The target is a DUF4911 domain-containing protein from Candidatus Avacidaminococcus intestinavium, possibly just one domain of the full protein. The binder is a 70-residue minibinder.

Target sequence: MINSSGIVYAKVQKAEIADVTRIMEGYEHLALVSTINASDGIIKLLGTPDTVADVLLILNNLPFAVEILENFREGE

Starting binder: SNPRGIAIFIYFIKIFFKLAKEKKLSKGEQDKLWPIAKKILAKVVKENPSSSPEEIAKLFEKEMKKLLGQ

A model of the two together, with the target as the first chain:
Amino acid sequence: MINSSGIVYAKVQKAEIADVTRIMEGYEHLALVSTINASDGIIKLLGTPDTVADVLLILNNLPFAVEILENFREGE
Amino acid sequence: SNPRGIAIFIYFIKIFFKLAKEKKLSKGEQDKLWPIAKKILAKVVKENPSSSPEEIAKLFEKEMKKLLGQ
Repeated sequence: MINSSGIVYAKVQKAEIADVTRIMEGYEHLALVSTINASDGIIKLLGTPDTVADVLLILNNLPFAVEILENFREGE
Repeated sequence: SNPRGIAIFIYFIKIFFKLAKEKKLSKGEQDKLWPIAKKILAKVVKENPSSSPEEIAKLFEKEMKKLLGQ
């Protein structure tokens, strides 16, 4: 999916939020991870147009479930 | 973009969580192991600059298994 903003929203189990944060911080600062809704496991990965492809590649290869939220609207 | 580095990092993630599951490590134990595992990976990569990501992954897993007593 084309992502020109560099922003990715995802849903993970609450217990995996810290894992995603550590992963994204552990390799060249690909994205800043912030939690949108901890109880629902919704996170925002703030990358750039230059890093977002690598962010998505990593997310799709994690050994736990990650749901990419392509139509998520923050603040509605 | 660094395709070799990304491939190595994806292997690192997969091996780390596979071994954590096999050893039934708690989240706290995983938190403590993560920085140690990163140092091991960095050393393997530095010592093997021409090796493929697959070869790096095999060496990394071997070192991790020695650390974890397998």

The site on the target takes in two helical stretches, one carrying Ala15, Asp19, Arg22, Ile23 and Gly26, the other Asp54, Leu57, Ile58 and Asn61. Loops add Tyr27, Leu30, Leu62 and Pro63. The binder's first helix lies across the largely hydrophobic middle, while its second meets the side around Asp19 and Arg22.

All structures and binding effects here are computed estimates, and none has been checked at the bench. Each round makes one substitution in the incumbent, meaning the best design so far, and is judged against it.

## Round 1: F9Y

Phe9, on the binder's first helix, packs against the target's Ile23, Gly26, Tyr27 and Ile58. With F9Y, we'd expect binding to be much stronger than the starting design's, so this becomes the incumbent.

Tyr9 keeps all of that packing and adds a hydrogen bond to the backbone of target Ile23. The two side chains differ only by a hydroxyl, so the likely explanation is that the ring already fits and holds the new group within reach of a polar partner.

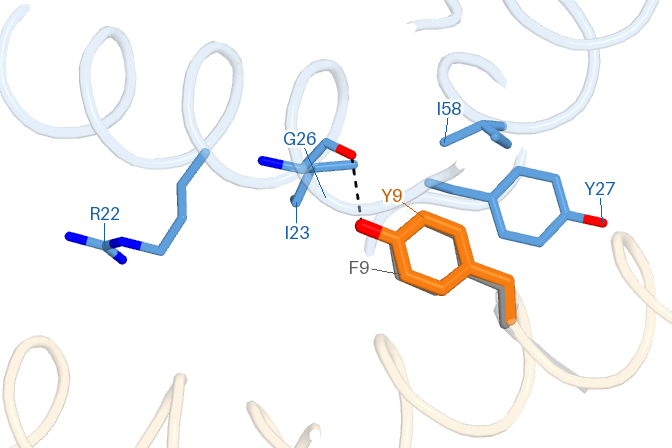
F9Y with the old side chain in gray, the new one in orange, and target residues Arg22, Ile23, Gly26, Tyr27 and Ile58 in blue. Here and below, any dashes link polar atoms that lie close in one sampled model; the text counts only contacts that most of the models share.

## Round 2: W34P

Trp34, on the binder's second helix, rests against the target's Arg22 and Ile23. Predicted affinity for W34P is compromised, and Trp34 stays.

Pro34 only grazes Arg22. Binder Phe17 picks up target Phe64, but binder Lys38 stops packing against target Gly26. Losing the broad indole surface probably accounts for part of the drop, and proline, which has no backbone NH to donate, may also disturb the helix.

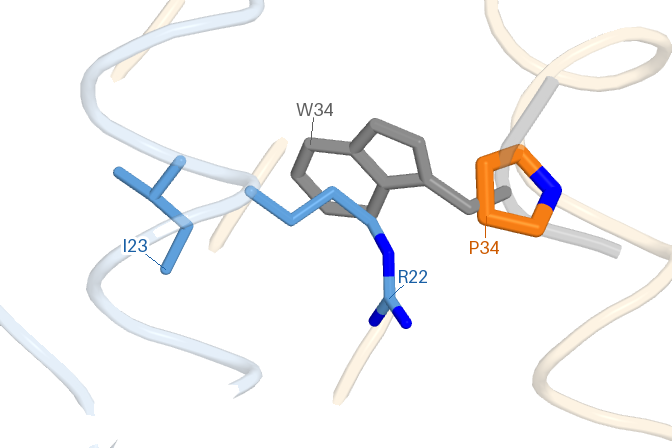
W34P beside the target's Arg22 and Ile23.

## Round 3: I10A

Ile10, on the binder's first helix, contacts the target's Leu57, Ile58 and Asn61. Versus the incumbent, I10A is predicted to bind far worse and is dropped.

Ala10 makes only a glancing contact with Ile58. A lone methyl group seems too short to cover this patch, leaving hydrophobic surface poorly packed.

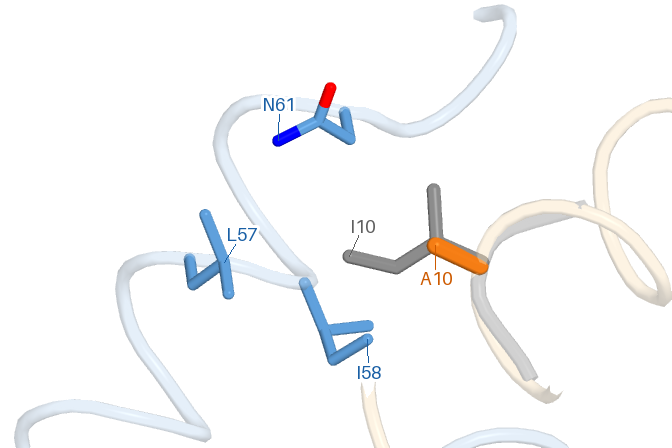
I10A with the target's Leu57, Ile58 and Asn61.

## Round 4: I6Q

Ile6, early in the binder's first helix, sits against the target's Tyr27 and Asp54. The I6Q form is modeled to grip the target much less tightly, so Ile6 remains.

Gln6 hydrogen bonds to Asp54, and its backbone to Tyr27, but the original packing is gone. Binder Ile10 also loses target Ile58, and binder Lys38 loses its hydrogen bond to the backbone of target Gly26. My reading is that the new bonds, which must compete with water, cannot repay the lost nonpolar fit.

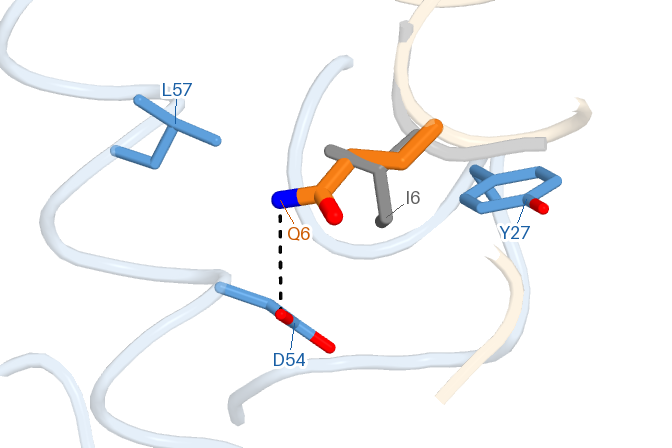
I6Q near the target's Tyr27, Asp54 and Leu57.

## Round 5: I6R

The same binder Ile6, packed on target Tyr27 and Asp54, now becomes arginine. The way I read the prediction, I6R is a large loss for binding, and the incumbent stands.

Arg6 forms a salt bridge with Asp54, packs against Asp54 and Leu57, and hydrogen bonds to Tyr27 through its backbone. However, it no longer packs on Tyr27, and binder Ile10 and Lys38 lose their packing on target Ile58 and Gly26, respectively. As with glutamine, satisfying the nearby acid appears to matter less than having a compact hydrophobic side chain here.

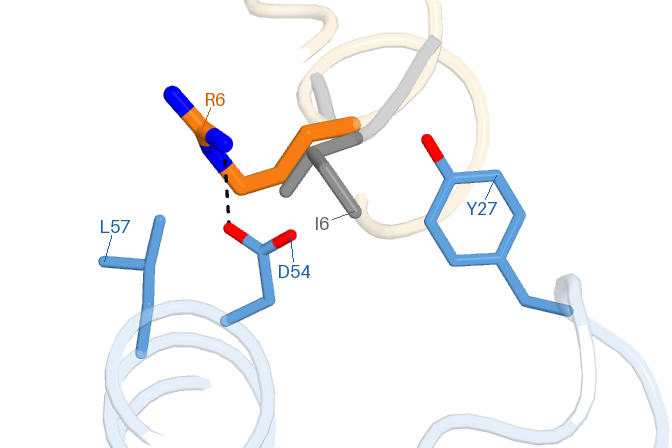
I6R near the target's Tyr27, Asp54 and Leu57.

## Round 6: Y9L

Binder Tyr9 hydrogen bonds to the backbone of target Ile23 and packs against Ile23, Gly26, Tyr27 and Ile58. The Y9L change is predicted to hurt binding badly and is not kept.

Leu9 just brushes Ile23, Leu30 and Ile58. Binder Ile6 shifts from target Tyr27 to Leu30 and Ile58, binder Lys38 lets go of target Gly26, and binder Lys27 ends up near the like-charged target Arg22. Hydrophobicity alone apparently isn't enough: leucine has neither the ring's reach nor the hydroxyl.

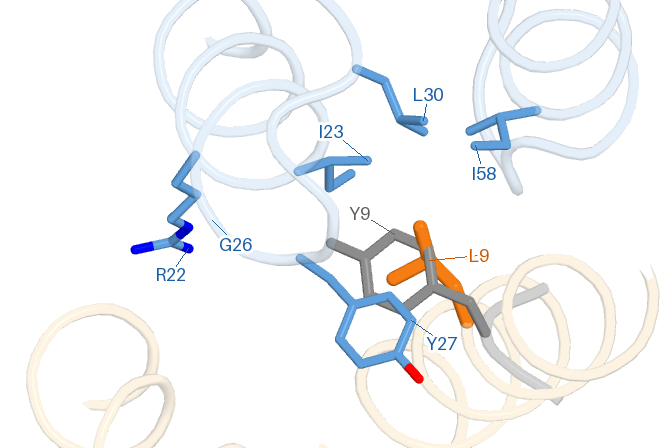
Y9L among the target's Arg22, Ile23, Gly26, Tyr27, Leu30 and Ile58.

## Round 7: G5Y

Gly5, on the binder's first helix, has only a faint contact with target Tyr27. For G5Y, we'd expect weaker binding than the incumbent's, so glycine stays.

Tyr5 does pack against Tyr27, and no other contact is lost. The contacts don't explain this result, but they do show that added packing is no guarantee of a better prediction.

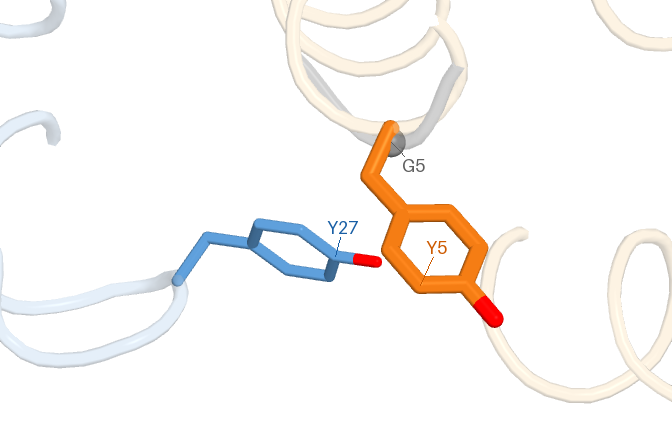
G5Y next to the target's Tyr27.

## Round 8: Y9I

This replaces binder Tyr9, with its hydrogen bond to the target's Ile23 backbone and its packing on Ile23, Gly26, Tyr27 and Ile58. Computed affinity for Y9I is severely compromised, and tyrosine is retained.

Ile9 packs on target Tyr27 and Glu28, leaving Ile23, Gly26 and Ile58 behind. Binder Ile6 trades target Tyr27 for Ile58, and binder Lys38 stops packing on Gly26, though binder Lys27 gains a hydrogen bond to the backbone of target Ala15. Like leucine, this shorter, branched side chain seems unable to span both target helices as the ring does.

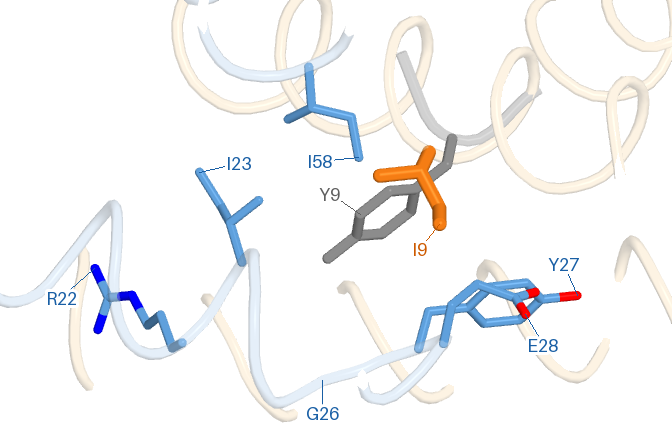
Y9I among the target's Arg22, Ile23, Gly26, Tyr27, Glu28 and Ile58.

## Round 9: K38Q

Lys38, on the binder's second helix, packs against target Gly26 and hydrogen bonds to its backbone. Compared with the incumbent, K38Q is predicted to bind about equally well, so it is not adopted.

Gln38 gives up the packing but keeps the hydrogen bond. That suggests the positive charge is dispensable, and that a neutral donor can serve the same backbone partner.

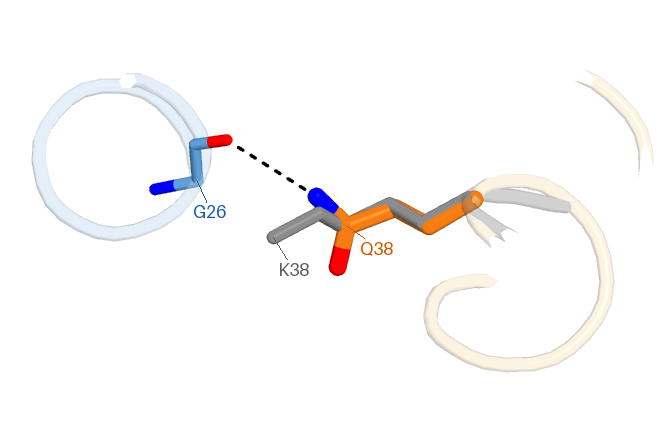
K38Q beside the target's Gly26.

## Round 10: K38L

Binder Lys38, hydrogen bonded to and packed against target Gly26, now becomes leucine. In the model, the K38L form holds the target less tightly, and Lys38 stays.

Leu38 finds no consistent partner on the target, and binder Tyr9 loses its own packing on Gly26. Since glutamine is tolerated, the missing ingredient is probably a side chain that can reach the backbone and donate a hydrogen bond.

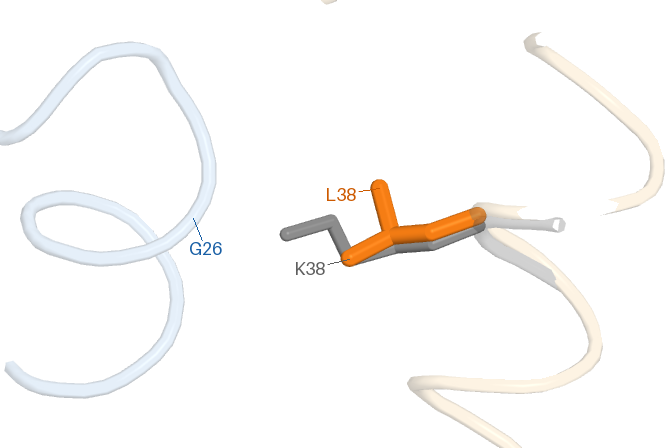
K38L beside the target's Gly26.

## Round 11: I10M

Binder Ile10 covers the target's Leu57, Ile58 and Asn61. As I see it, I10M is a major predicted loss for binding, and isoleucine remains.

Met10 still packs against Leu57 and Asn61 but misses Ile58. Taken with alanine, this suggests that shape matters as well as size. Isoleucine's branch holds bulk close to the helix, which a flexible, unbranched methionine may not reproduce.

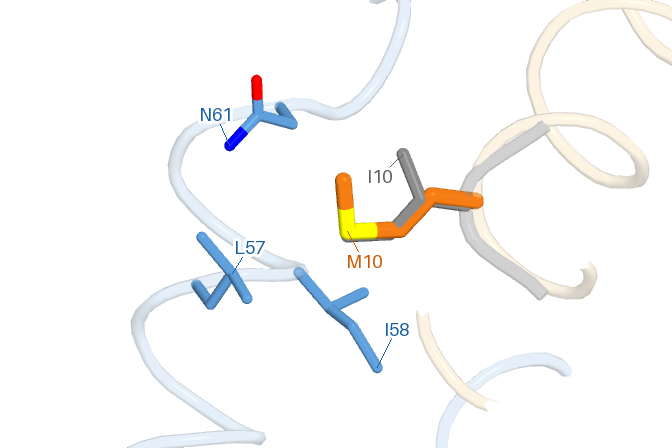
I10M with the target's Leu57, Ile58 and Asn61.

## Round 12: F17Y

In the incumbent, Phe17 on the binder's first helix packs against the target's Asp19, Ile23 and Pro63. The F17Y change is predicted to help binding, and the design carrying both Tyr9 and Tyr17 takes over as incumbent.

Tyr17 loses the Ile23 contact, keeps its packing on Asp19 and Pro63, and hydrogen bonds to Asp19 and Arg22. This position lies where hydrophobic surface meets charged residues, which is plausibly why a ring with a polar tip suits it. A tyrosine hydroxyl can both donate to a carboxylate and accept from an arginine.

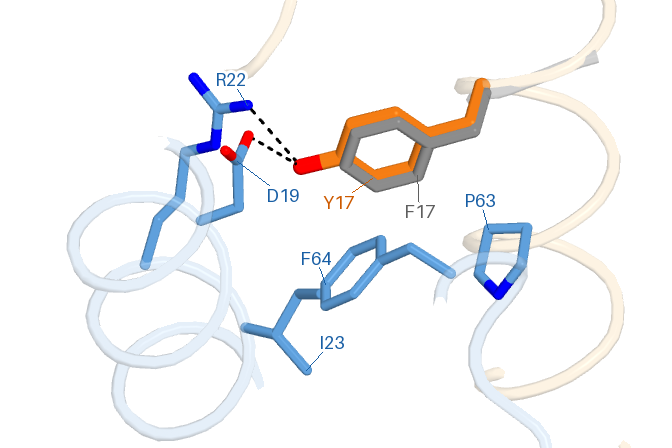
F17Y with the target's Asp19, Arg22, Ile23, Pro63 and Phe64.

## Round 13: I6L

Back to binder Ile6, which lies against target Tyr27 and Asp54. For I6L, we'd expect binding roughly on par with the incumbent's, so Ile6 is kept.

Leu6 preserves both contacts, extends to Leu57 and Ile58, and hydrogen bonds to Tyr27 through its backbone. Binder Lys14 gains a hydrogen bond to target Asn61, and binder Tyr17 touches target Ile23. The extras bring no clear predicted benefit. Set beside glutamine and arginine, leucine suggests that the main requirement is aliphatic packing against Tyr27.

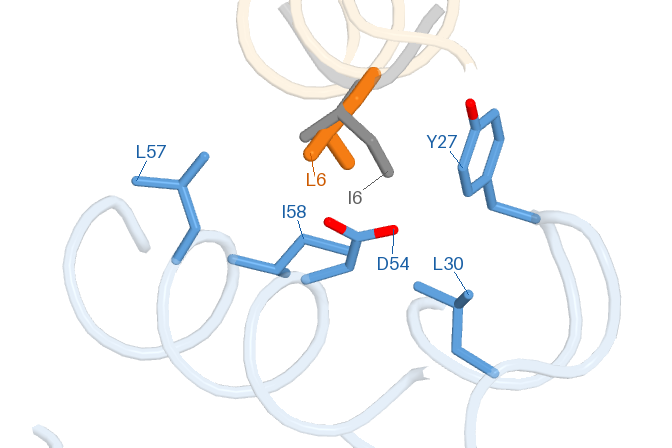
I6L among the target's Tyr27, Leu30, Asp54, Leu57 and Ile58.

## Round 14: I13Y

Ile13, on the binder's first helix, packs against the target's Ile23, Leu62 and Pro63. Predicted affinity for I13Y is essentially unaltered, and the incumbent stands.

Tyr13 retains those contacts, adds Ile58 and Asn61, and hydrogen bonds to the Ile58 backbone. Binder Ile6 gains packing on target Leu57 and Ile58 plus a backbone hydrogen bond to Tyr27. Meanwhile binder Ile10 comes off Ile58, and binder Lys38 no longer packs on Gly26. The ring seems to fit by rearranging its neighbors, with gains and losses roughly canceling.

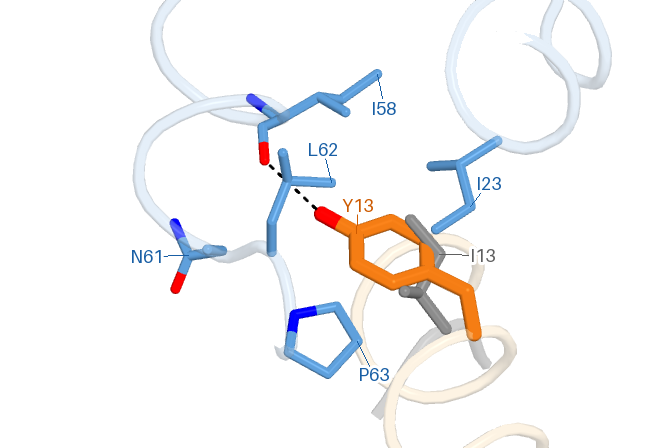
I13Y among the target's Ile23, Ile58, Asn61, Leu62 and Pro63.

## Round 15: D31E

Asp31, on the binder's second helix, forms a salt bridge with target Arg22. Versus the incumbent, D31E is expected to bind about as well, and it is not carried forward.

Glu31 keeps the negative charge but hardly meets Arg22. The precise salt bridge may therefore contribute little, although a general attraction between the charges could still count.

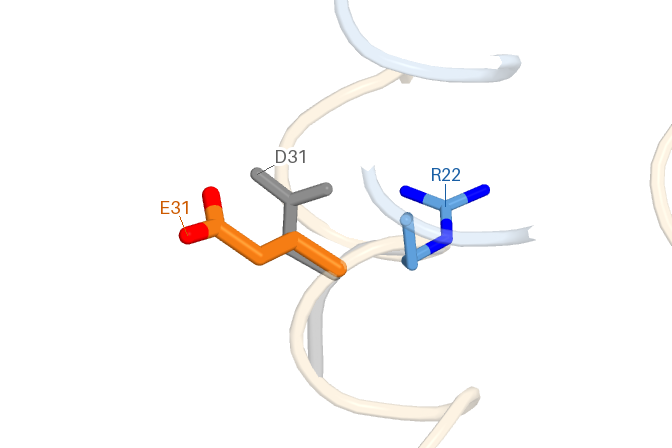
D31E beside the target's Arg22.

## Round 16: Y9P

Binder Tyr9 lies against target Ile23, Gly26, Tyr27 and Ile58 and hydrogen bonds to the Ile23 backbone. The Y9P form is computed to grip the target far less tightly and is set aside.

Pro9 contacts only Tyr27. Binder Ile6 gains target Leu57 and Ile58, but binder Ile10 loses Ile58 and binder Lys38 loses its packing on Gly26. The absent ring and hydroxyl are the likely cause, as with leucine and isoleucine, and proline may strain the helix too.

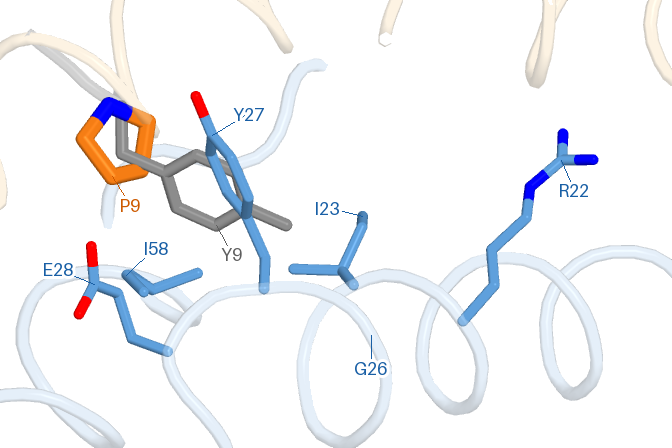
Y9P among the target's Arg22, Ile23, Gly26, Tyr27, Glu28 and Ile58.

## The final design

The best design overall is F9Y/F17Y. It is predicted to bind far better than the starting binder, and its interface is modeled with confidence.

Final sequence: SNPRGIAIYIYFIKIFYKLAKEKKLSKGEQDKLWPIAKKILAKVVKENPSSSPEEIAKLFEKEMKKLLGQ

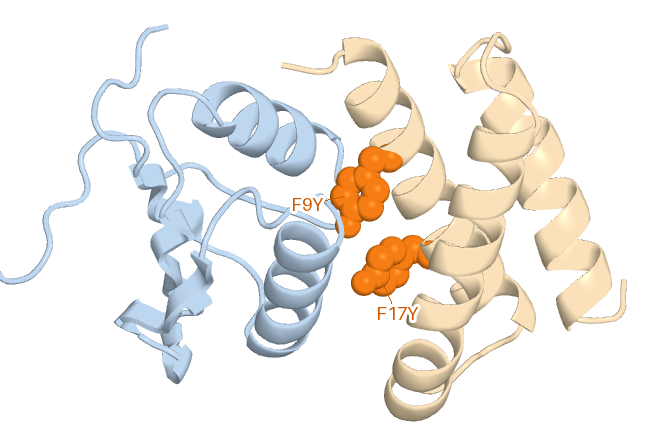
The final complex, with the target in pale blue, the binder in pale orange and the F9Y/F17Y side chains as orange spheres.

## What this target wants

The predictions favor a closely fitted hydrophobic face on the binder's first helix, built around positions 6, 9 and 10. Position 9 does best with tyrosine, whose ring spans target Ile23, Gly26, Tyr27 and Ile58 while bonding to the Ile23 backbone. Position 6 takes isoleucine or leucine against target Tyr27, and position 10 prefers isoleucine over target Leu57, Ile58 and Asn61. Position 13 accepts isoleucine or tyrosine, and position 17 favors tyrosine for reaching target Asp19 and Arg22.

On the second helix, the models favor keeping Trp34 against target Arg22 and Ile23, with a donor such as lysine or glutamine at 38 for the target's Gly26 backbone. Either acidic residue serves at 31.

They disfavor glutamine or arginine at 6, nonaromatic replacements at 9, alanine or methionine at 10, tyrosine at 5, proline at 34 and leucine at 38. Both predicted gains come from adding a hydroxyl to a ring that is already well seated, whereas new polar contacts made at the expense of core packing fare poorly.